# Mutating a nanobody against a RelE/ParE family toxin

The target is a bacterial RelE/ParE family toxin from a type II toxin-antitoxin system.

Target sequence: MSGEQARYFPAAGLELEEAFEWYLERSLKAAEEFLLEIDRALAVIAAAPRIWPQFEAGTRRFVLRQFPYSIIFREADSAIEVVAVAHHKRRPRYWYHRLKS

Starting nanobody, numbered sequentially along the chain: QVQLQESGGGLVQAGGSLRLSCAASGFTSSLAFIGWYRQAPGKEREFVAAIVLDFITVYADSVKGRFTISRDNAKNTVYLQMNSLKPEDTAVYYCAADYRFSLRNPDYWGQGTQVTVSS

Here is the predicted structure of the unmutated complex.
């Protein structure tokens, strides 16, 4: 449904998977809430992608409310590309190399 | 209406393998997840594995490294390959799916298939 207009960079998909597994190992409730917040965020992004502040290297950032993650995304060919699902404690710009093209 | 049909259950000795299948039909939009739950006699139903957003595979700790979930896109069928089976894996295995992320209480369930692992 909401993921139909979003495509994940391979590394971003792995980050989402790793984050979800981390919460699942601790609480099914937390894992569920994490996925719901990701889904809600992508729907908000897809509805108006350009209202979100420009971030770095042609991307924009959506900060999750209840989890220490941000969605780093860009608009490409009228679709949303998720460049990273970035934990707030990761080094700044660690995902830059994903944008070499 | 979403319909889920499991198959592949049976009796197997400890250390053995089984592959479960779940044929899915009747969905009108993309499912948020489809996966497997199990319930042993006298125990609460527990999550086993799922495919989320069509590409993320997730596993409960108790089965990680032993079970693999996969999907055949052409057949709308989800598989659970169960290796290194243990007696504690004995349960009725259910396929479940949801249009949302209600992992604790999915809306759609199959009828279940029995897996019995003898020592």

All structures and binding effects described here are computed predictions, and none has been measured.

Variant 1. Changing the nanobody's F to H at position 55 in CDR2 and F to I at position 101 in CDR3 is predicted to reduce affinity relative to the starting design. Neither molecule settles into a reliable placement on the toxin, so contacts cannot explain the drop, and either mutation could be responsible. The starting design remains the template, the best design so far and the base for the next variant.

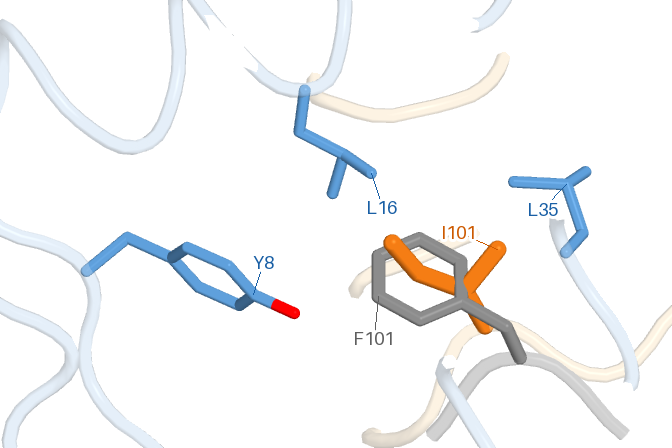
F to I at position 101 near target Y8, L16 and L35, with the old binder laid onto the new pose, the old side chain gray, the new one orange and target residues blue. Throughout, dashed lines are the polar contacts of just the one model drawn; some don't hold up in repeat predictions, and the text doesn't count them.

Variant 2. Pairing T to K at position 57 in CDR2 with F to Y at position 101 gives essentially no change in predicted affinity. The first mutation adds a positive charge, while the second keeps the aromatic ring and adds a hydroxyl. The binding geometry is still uncertain, and neither is carried forward.

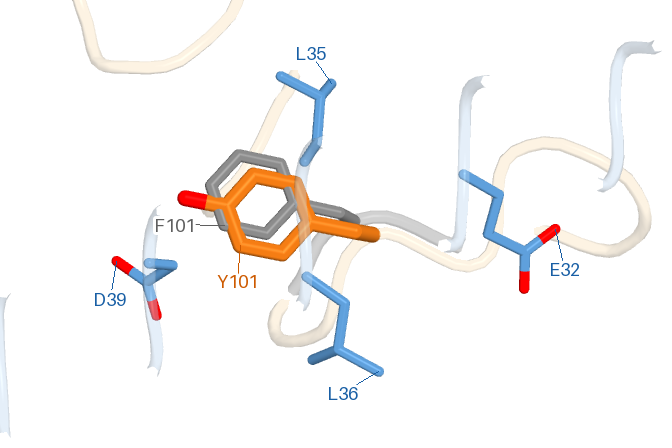
F to Y at position 101, with target E32, L35, L36 and D39.

Variant 3. With F to D at position 101, the predicted advantage goes to the template. A large hydrophobic ring gives way to a short, negatively charged side chain. There are no dependable contacts to compare, but the result suggests that this position prefers something nonpolar.

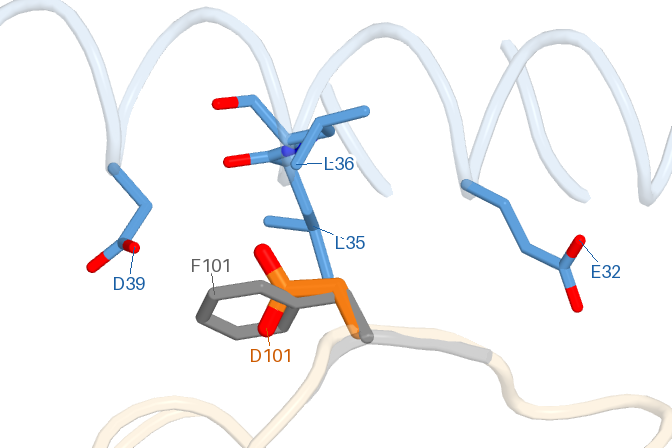
F to D at position 101, with target E32, L35, L36 and D39.

Variant 4. Mutating R to Y at position 104 in CDR3 is expected to weaken binding compared with the template. The swap replaces a flexible, positively charged side chain with a stiffer neutral ring. Without a trustworthy model of either complex, it is unclear whether shape or charge matters here.

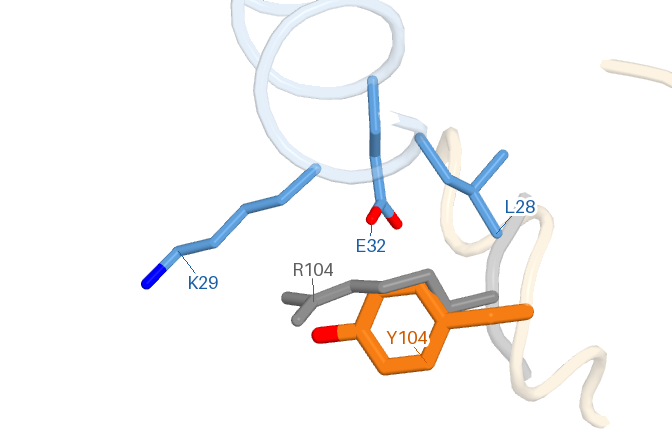
R to Y at position 104, with target L28, K29 and E32.

Variant 5. F to K at position 101 brings a loss in computed affinity. The nanobody's placement is again unresolved. Both a negative and a positive side chain have now fared worse than phenylalanine, which points toward a need for hydrophobic character at this position.

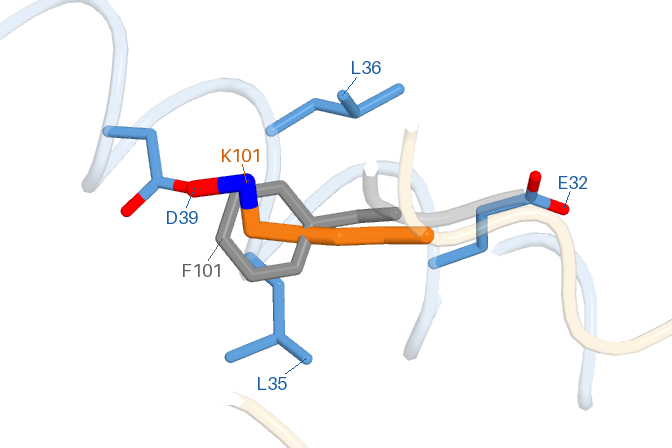
F to K at position 101, with target E32, L35, L36 and D39.

Variant 6. When S to G at position 102 and R to P at position 104 are set against the template, the template comes out ahead in modelled binding. Glycine loosens a backbone, while proline restricts it and removes an amide hydrogen, so the pair could reshape CDR3. The structures are too uncertain to confirm this.

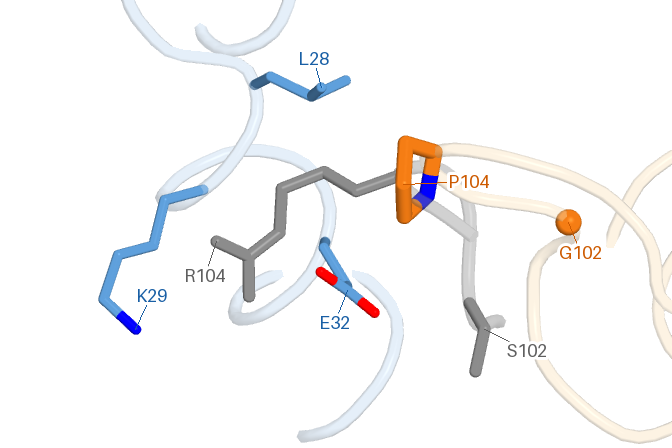
S to G at position 102 and R to P at position 104, with target L28, K29 and E32.

Variant 7. Combining R to Y at position 100 with R to K at position 104, both in CDR3, is predicted to lower affinity. Position 104 keeps its positive charge and position 100 loses one. No reliable contacts separate the two effects, and the starting design is still the template.

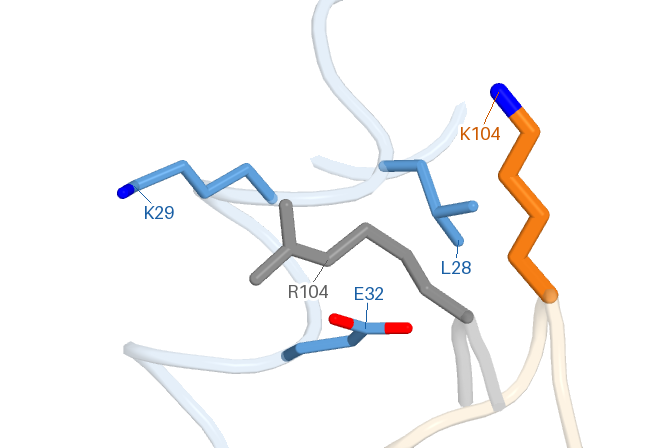
R to K at position 104, with target L28, K29 and E32.

Variant 8. F to L at position 101 yields a gain in predicted affinity. Where the phenylalanine version has no clear docking position, this one does, with L101 resting against target L35, L36 and D39 on a helix. The two target leucines offer a hydrophobic patch, and a smaller, more flexible side chain plausibly fits it better than a flat ring. Such a patch would also explain why aspartate and lysine fare poorly. Isoleucine is similar in chemistry, but its effect in variant 1 is mixed with that of a second mutation. This variant becomes the template.

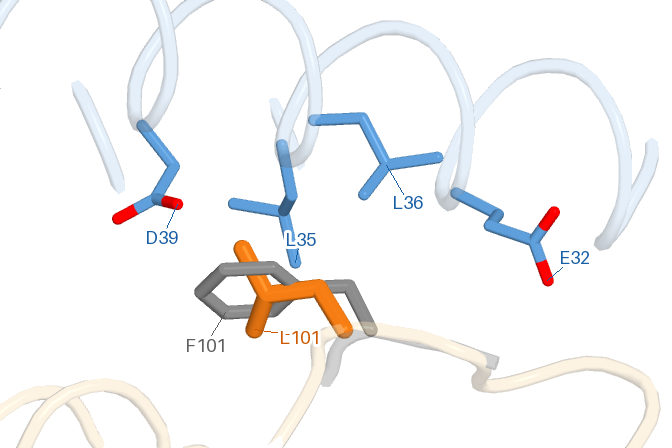
F to L at position 101, with target E32, L35, L36 and D39.

Variant 9. T to K at position 57, now on its own, ties with the template in predicted binding. Both residues make a backbone hydrogen bond to target E17. A bond made through the main chain can survive a change of side chain, which probably explains the tolerance. The template keeps T57.

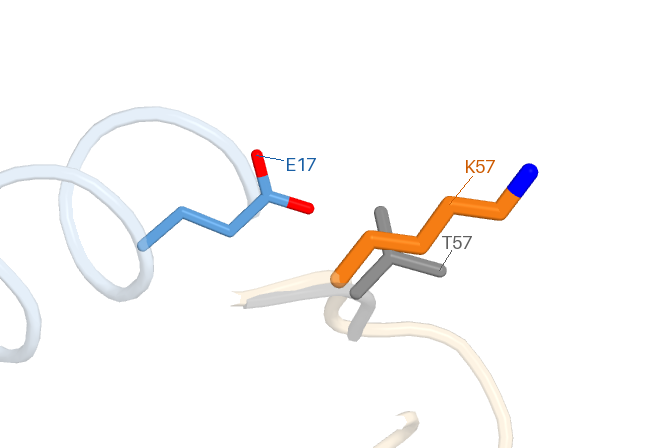
T to K at position 57, with target E17.

Variant 10. R to L at position 104 is predicted to reduce affinity sharply. In the template, R104 lies against target L28, K29 and E32, making both a backbone hydrogen bond and a salt bridge with E32, although it also sits near the like charge of K29. With leucine, the whole nanobody loses its defined placement. The missing salt bridge is a tempting explanation, but the mutation changes shape as well as charge, so the cause remains open.

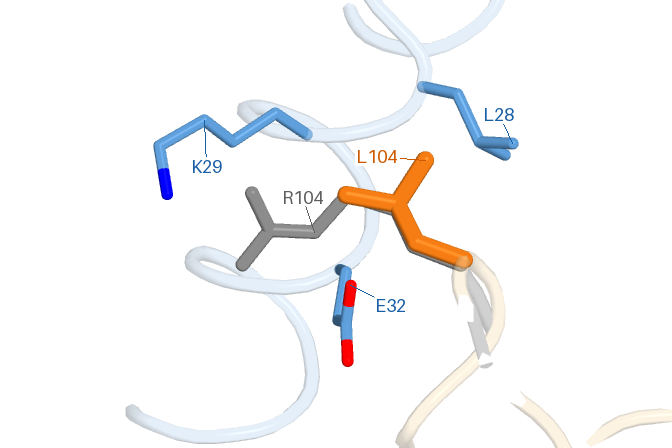
R to L at position 104, with target L28, K29 and E32.

Variant 11. L to R at position 101 together with S to K at position 102 produces a large loss in computed affinity. The template's L101 sits against target L35, L36 and D39, while its S102 only grazes target E32. Two positive charges might seem well matched to those acidic residues, yet no convincing complex emerges. Giving up the hydrophobic contact is a likely contributor, in line with the other charged residues at 101, though K102 may share the blame.

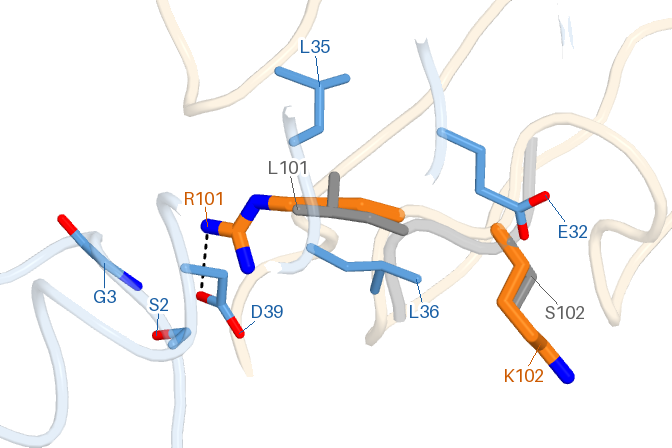
L to R at position 101 and S to K at position 102, with target S2, G3, E32, L35, L36 and D39.

Variant 12. For R to A at position 104, predicted binding favors the template by a wide margin. Alanine's lone methyl group can cover little of the surface that arginine meets on target L28, K29 and E32, and the variant cannot be placed with confidence. Side-chain bulk may matter, but the larger leucine also fares badly, so size alone is not the explanation.

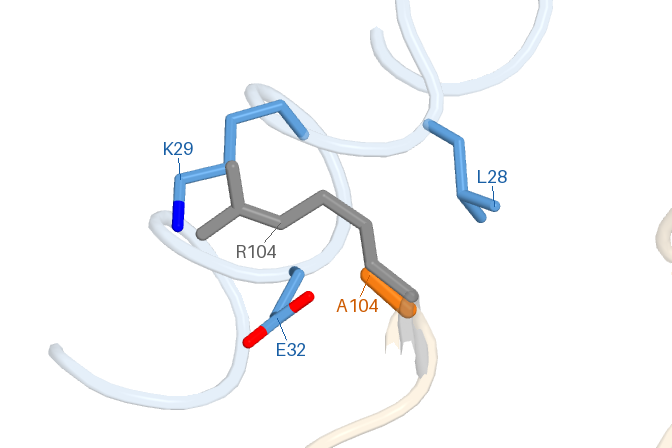
R to A at position 104, with target L28, K29 and E32.

Variant 13. L to Q at position 53 in CDR2 is predicted to enhance affinity. The leucine only brushes target Q5, whereas the glutamine forms a hydrogen bond with target D39. An amide is a good donor for a carboxylate, so the gain probably comes from turning an underused hydrophobic side chain into a polar one with a partner. Q53 joins L101 in the template.

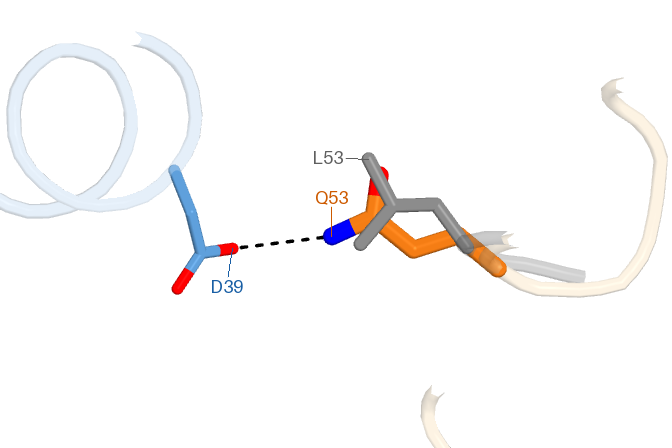
L to Q at position 53, with target D39.

Variant 14. V to I at position 52 in CDR2, combined with R to V at position 104, delivers a large gain in predicted affinity. The nanobody's V52 touches target L35, and isoleucine, one carbon larger, keeps that contact while also reaching target F20. At 104, valine retains arginine's contacts with target L28, K29 and E32, including the backbone hydrogen bond to E32. The added hydrophobic contact makes I52 the likelier source of the gain, though this pair alone cannot establish that. Both mutations enter the template.

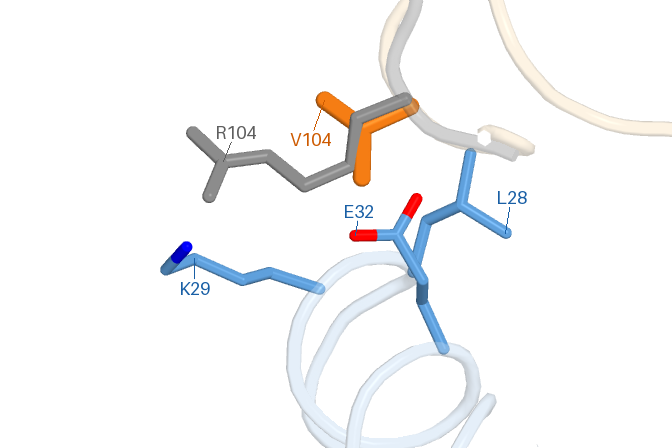
R to V at position 104, with target L28, K29 and E32.

Variant 15. I to R at position 56 in CDR2 leaves the template far ahead in modelled binding. Locally the arginine looks attractive: it keeps isoleucine's contacts with target L16 and E17, adds a salt bridge to E17 and hydrogen bonds to the backbone of target G13. Its neighbors, however, lose their hold. Nanobody F55 comes away from target Y8, T57 loses its backbone hydrogen bond to target E17, and V58 no longer meets target E21. Accommodating the long side chain seems to disturb this stretch of CDR2, at a cost greater than the new bonds repay.

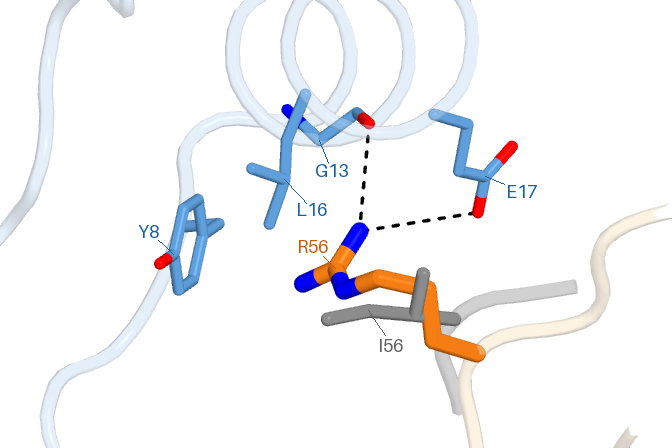
I to R at position 56, with target Y8, G13, L16 and E17.

Variant 16. F to W at position 55 is expected to lower affinity relative to the template. Phenylalanine rests against target Y8, and tryptophan keeps that contact while extending to target G13. The contacts do not explain the loss, though the bulkier ring may be harder to accommodate. F55 stays.

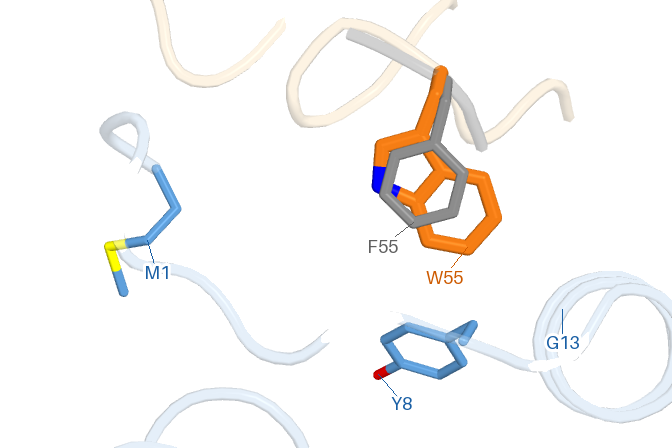
F to W at position 55, with target M1, Y8 and G13.

Variant 17. L to G at position 103 in CDR3 causes a steep loss in computed affinity. The leucine nestles against target F20 and L28 and makes a backbone hydrogen bond to target E32, while the glycine variant has no well-defined binding mode. Removing the side chain likely costs twice, by taking away a hydrophobic anchor and by making the loop more flexible.

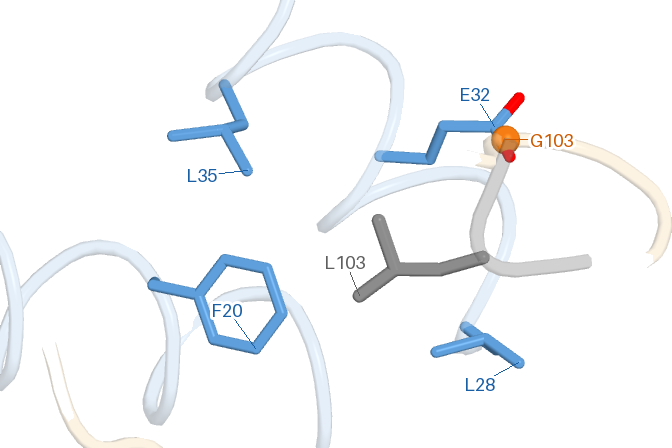
L to G at position 103, with the variant laid onto the earlier design's pose beside target F20, L28, E32 and L35.

Variant 18. V to R at position 104, which restores the original residue, finishes about level with the template in predicted binding. Arginine keeps valine's contacts with target L28, K29 and E32 and the backbone hydrogen bond, and it adds a salt bridge to E32 for no apparent net benefit. This variant differs from variant 13 only by I52, so it indicates that isoleucine accounts for most of the gain in variant 14. The template keeps V104.

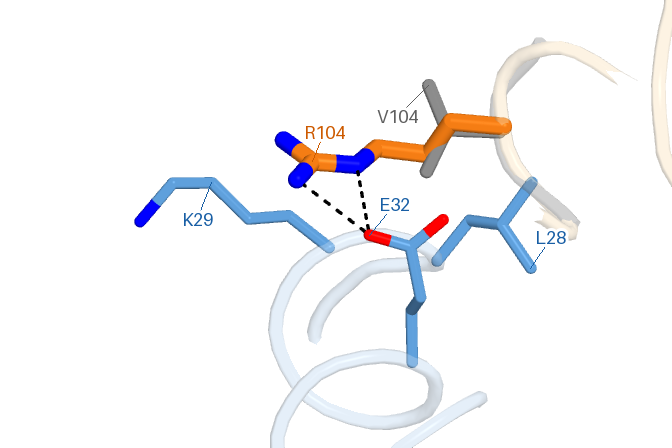
V to R at position 104, with target L28, K29 and E32.

The best design overall is variant 14, which is predicted to bind far better than the starting nanobody and has a confidently modelled interface. It carries V to I at position 52, L to Q at position 53, F to L at position 101 and R to V at position 104.

Final sequence: QVQLQESGGGLVQAGGSLRLSCAASGFTSSLAFIGWYRQAPGKEREFVAAIIQDFITVYADSVKGRFTISRDNAKNTVYLQMNSLKPEDTAVYYCAADYRLSLVNPDYWGQGTQVTVSS

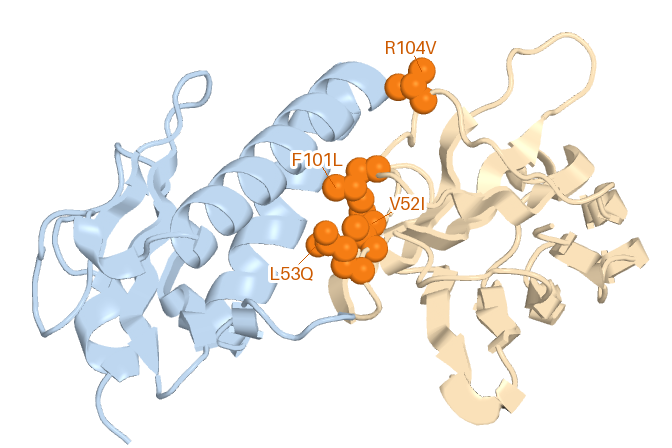
The final complex, with the target pale blue, the binder pale orange and the side chains that differ from the start shown as orange spheres.

Against this toxin, the predictions favor medium-sized aliphatic side chains on the hydrophobic surface of its helices. Nanobody I52 spans target F20 and L35, L101 covers target L35 and L36, and L103 meets target F20 and L28. Framework F47 extends that coverage to target L24 and L28. Beside this patch, a hydrogen-bonding side chain such as Q53 suits target D39.

The predictions also favor leaving the rest of CDR2 in place, with F55 against target Y8, I56 against target L16 and E17, and V58 against target E17, F20 and E21. Backbone hydrogen bonds engage the toxin's glutamates, running from nanobody T57 to E17, from Y59 to E21, and from L103 and V104 to E32. Framework K64 adds a salt bridge to target E21. Position 57 accepts threonine or lysine. Position 104 accepts arginine or, at least alongside I52, valine, although the contacts do not explain why leucine and alanine fare so poorly in the earlier template.

The changes to avoid, by these predictions, are a charge at 101, glycine at 103, tryptophan at 55 and arginine at 56. Although this face of the toxin is rich in acidic residues, no variant that adds a positive charge improves on its template. The models instead reward a close hydrophobic fit and a well-placed hydrogen bond that leave neighboring contacts intact.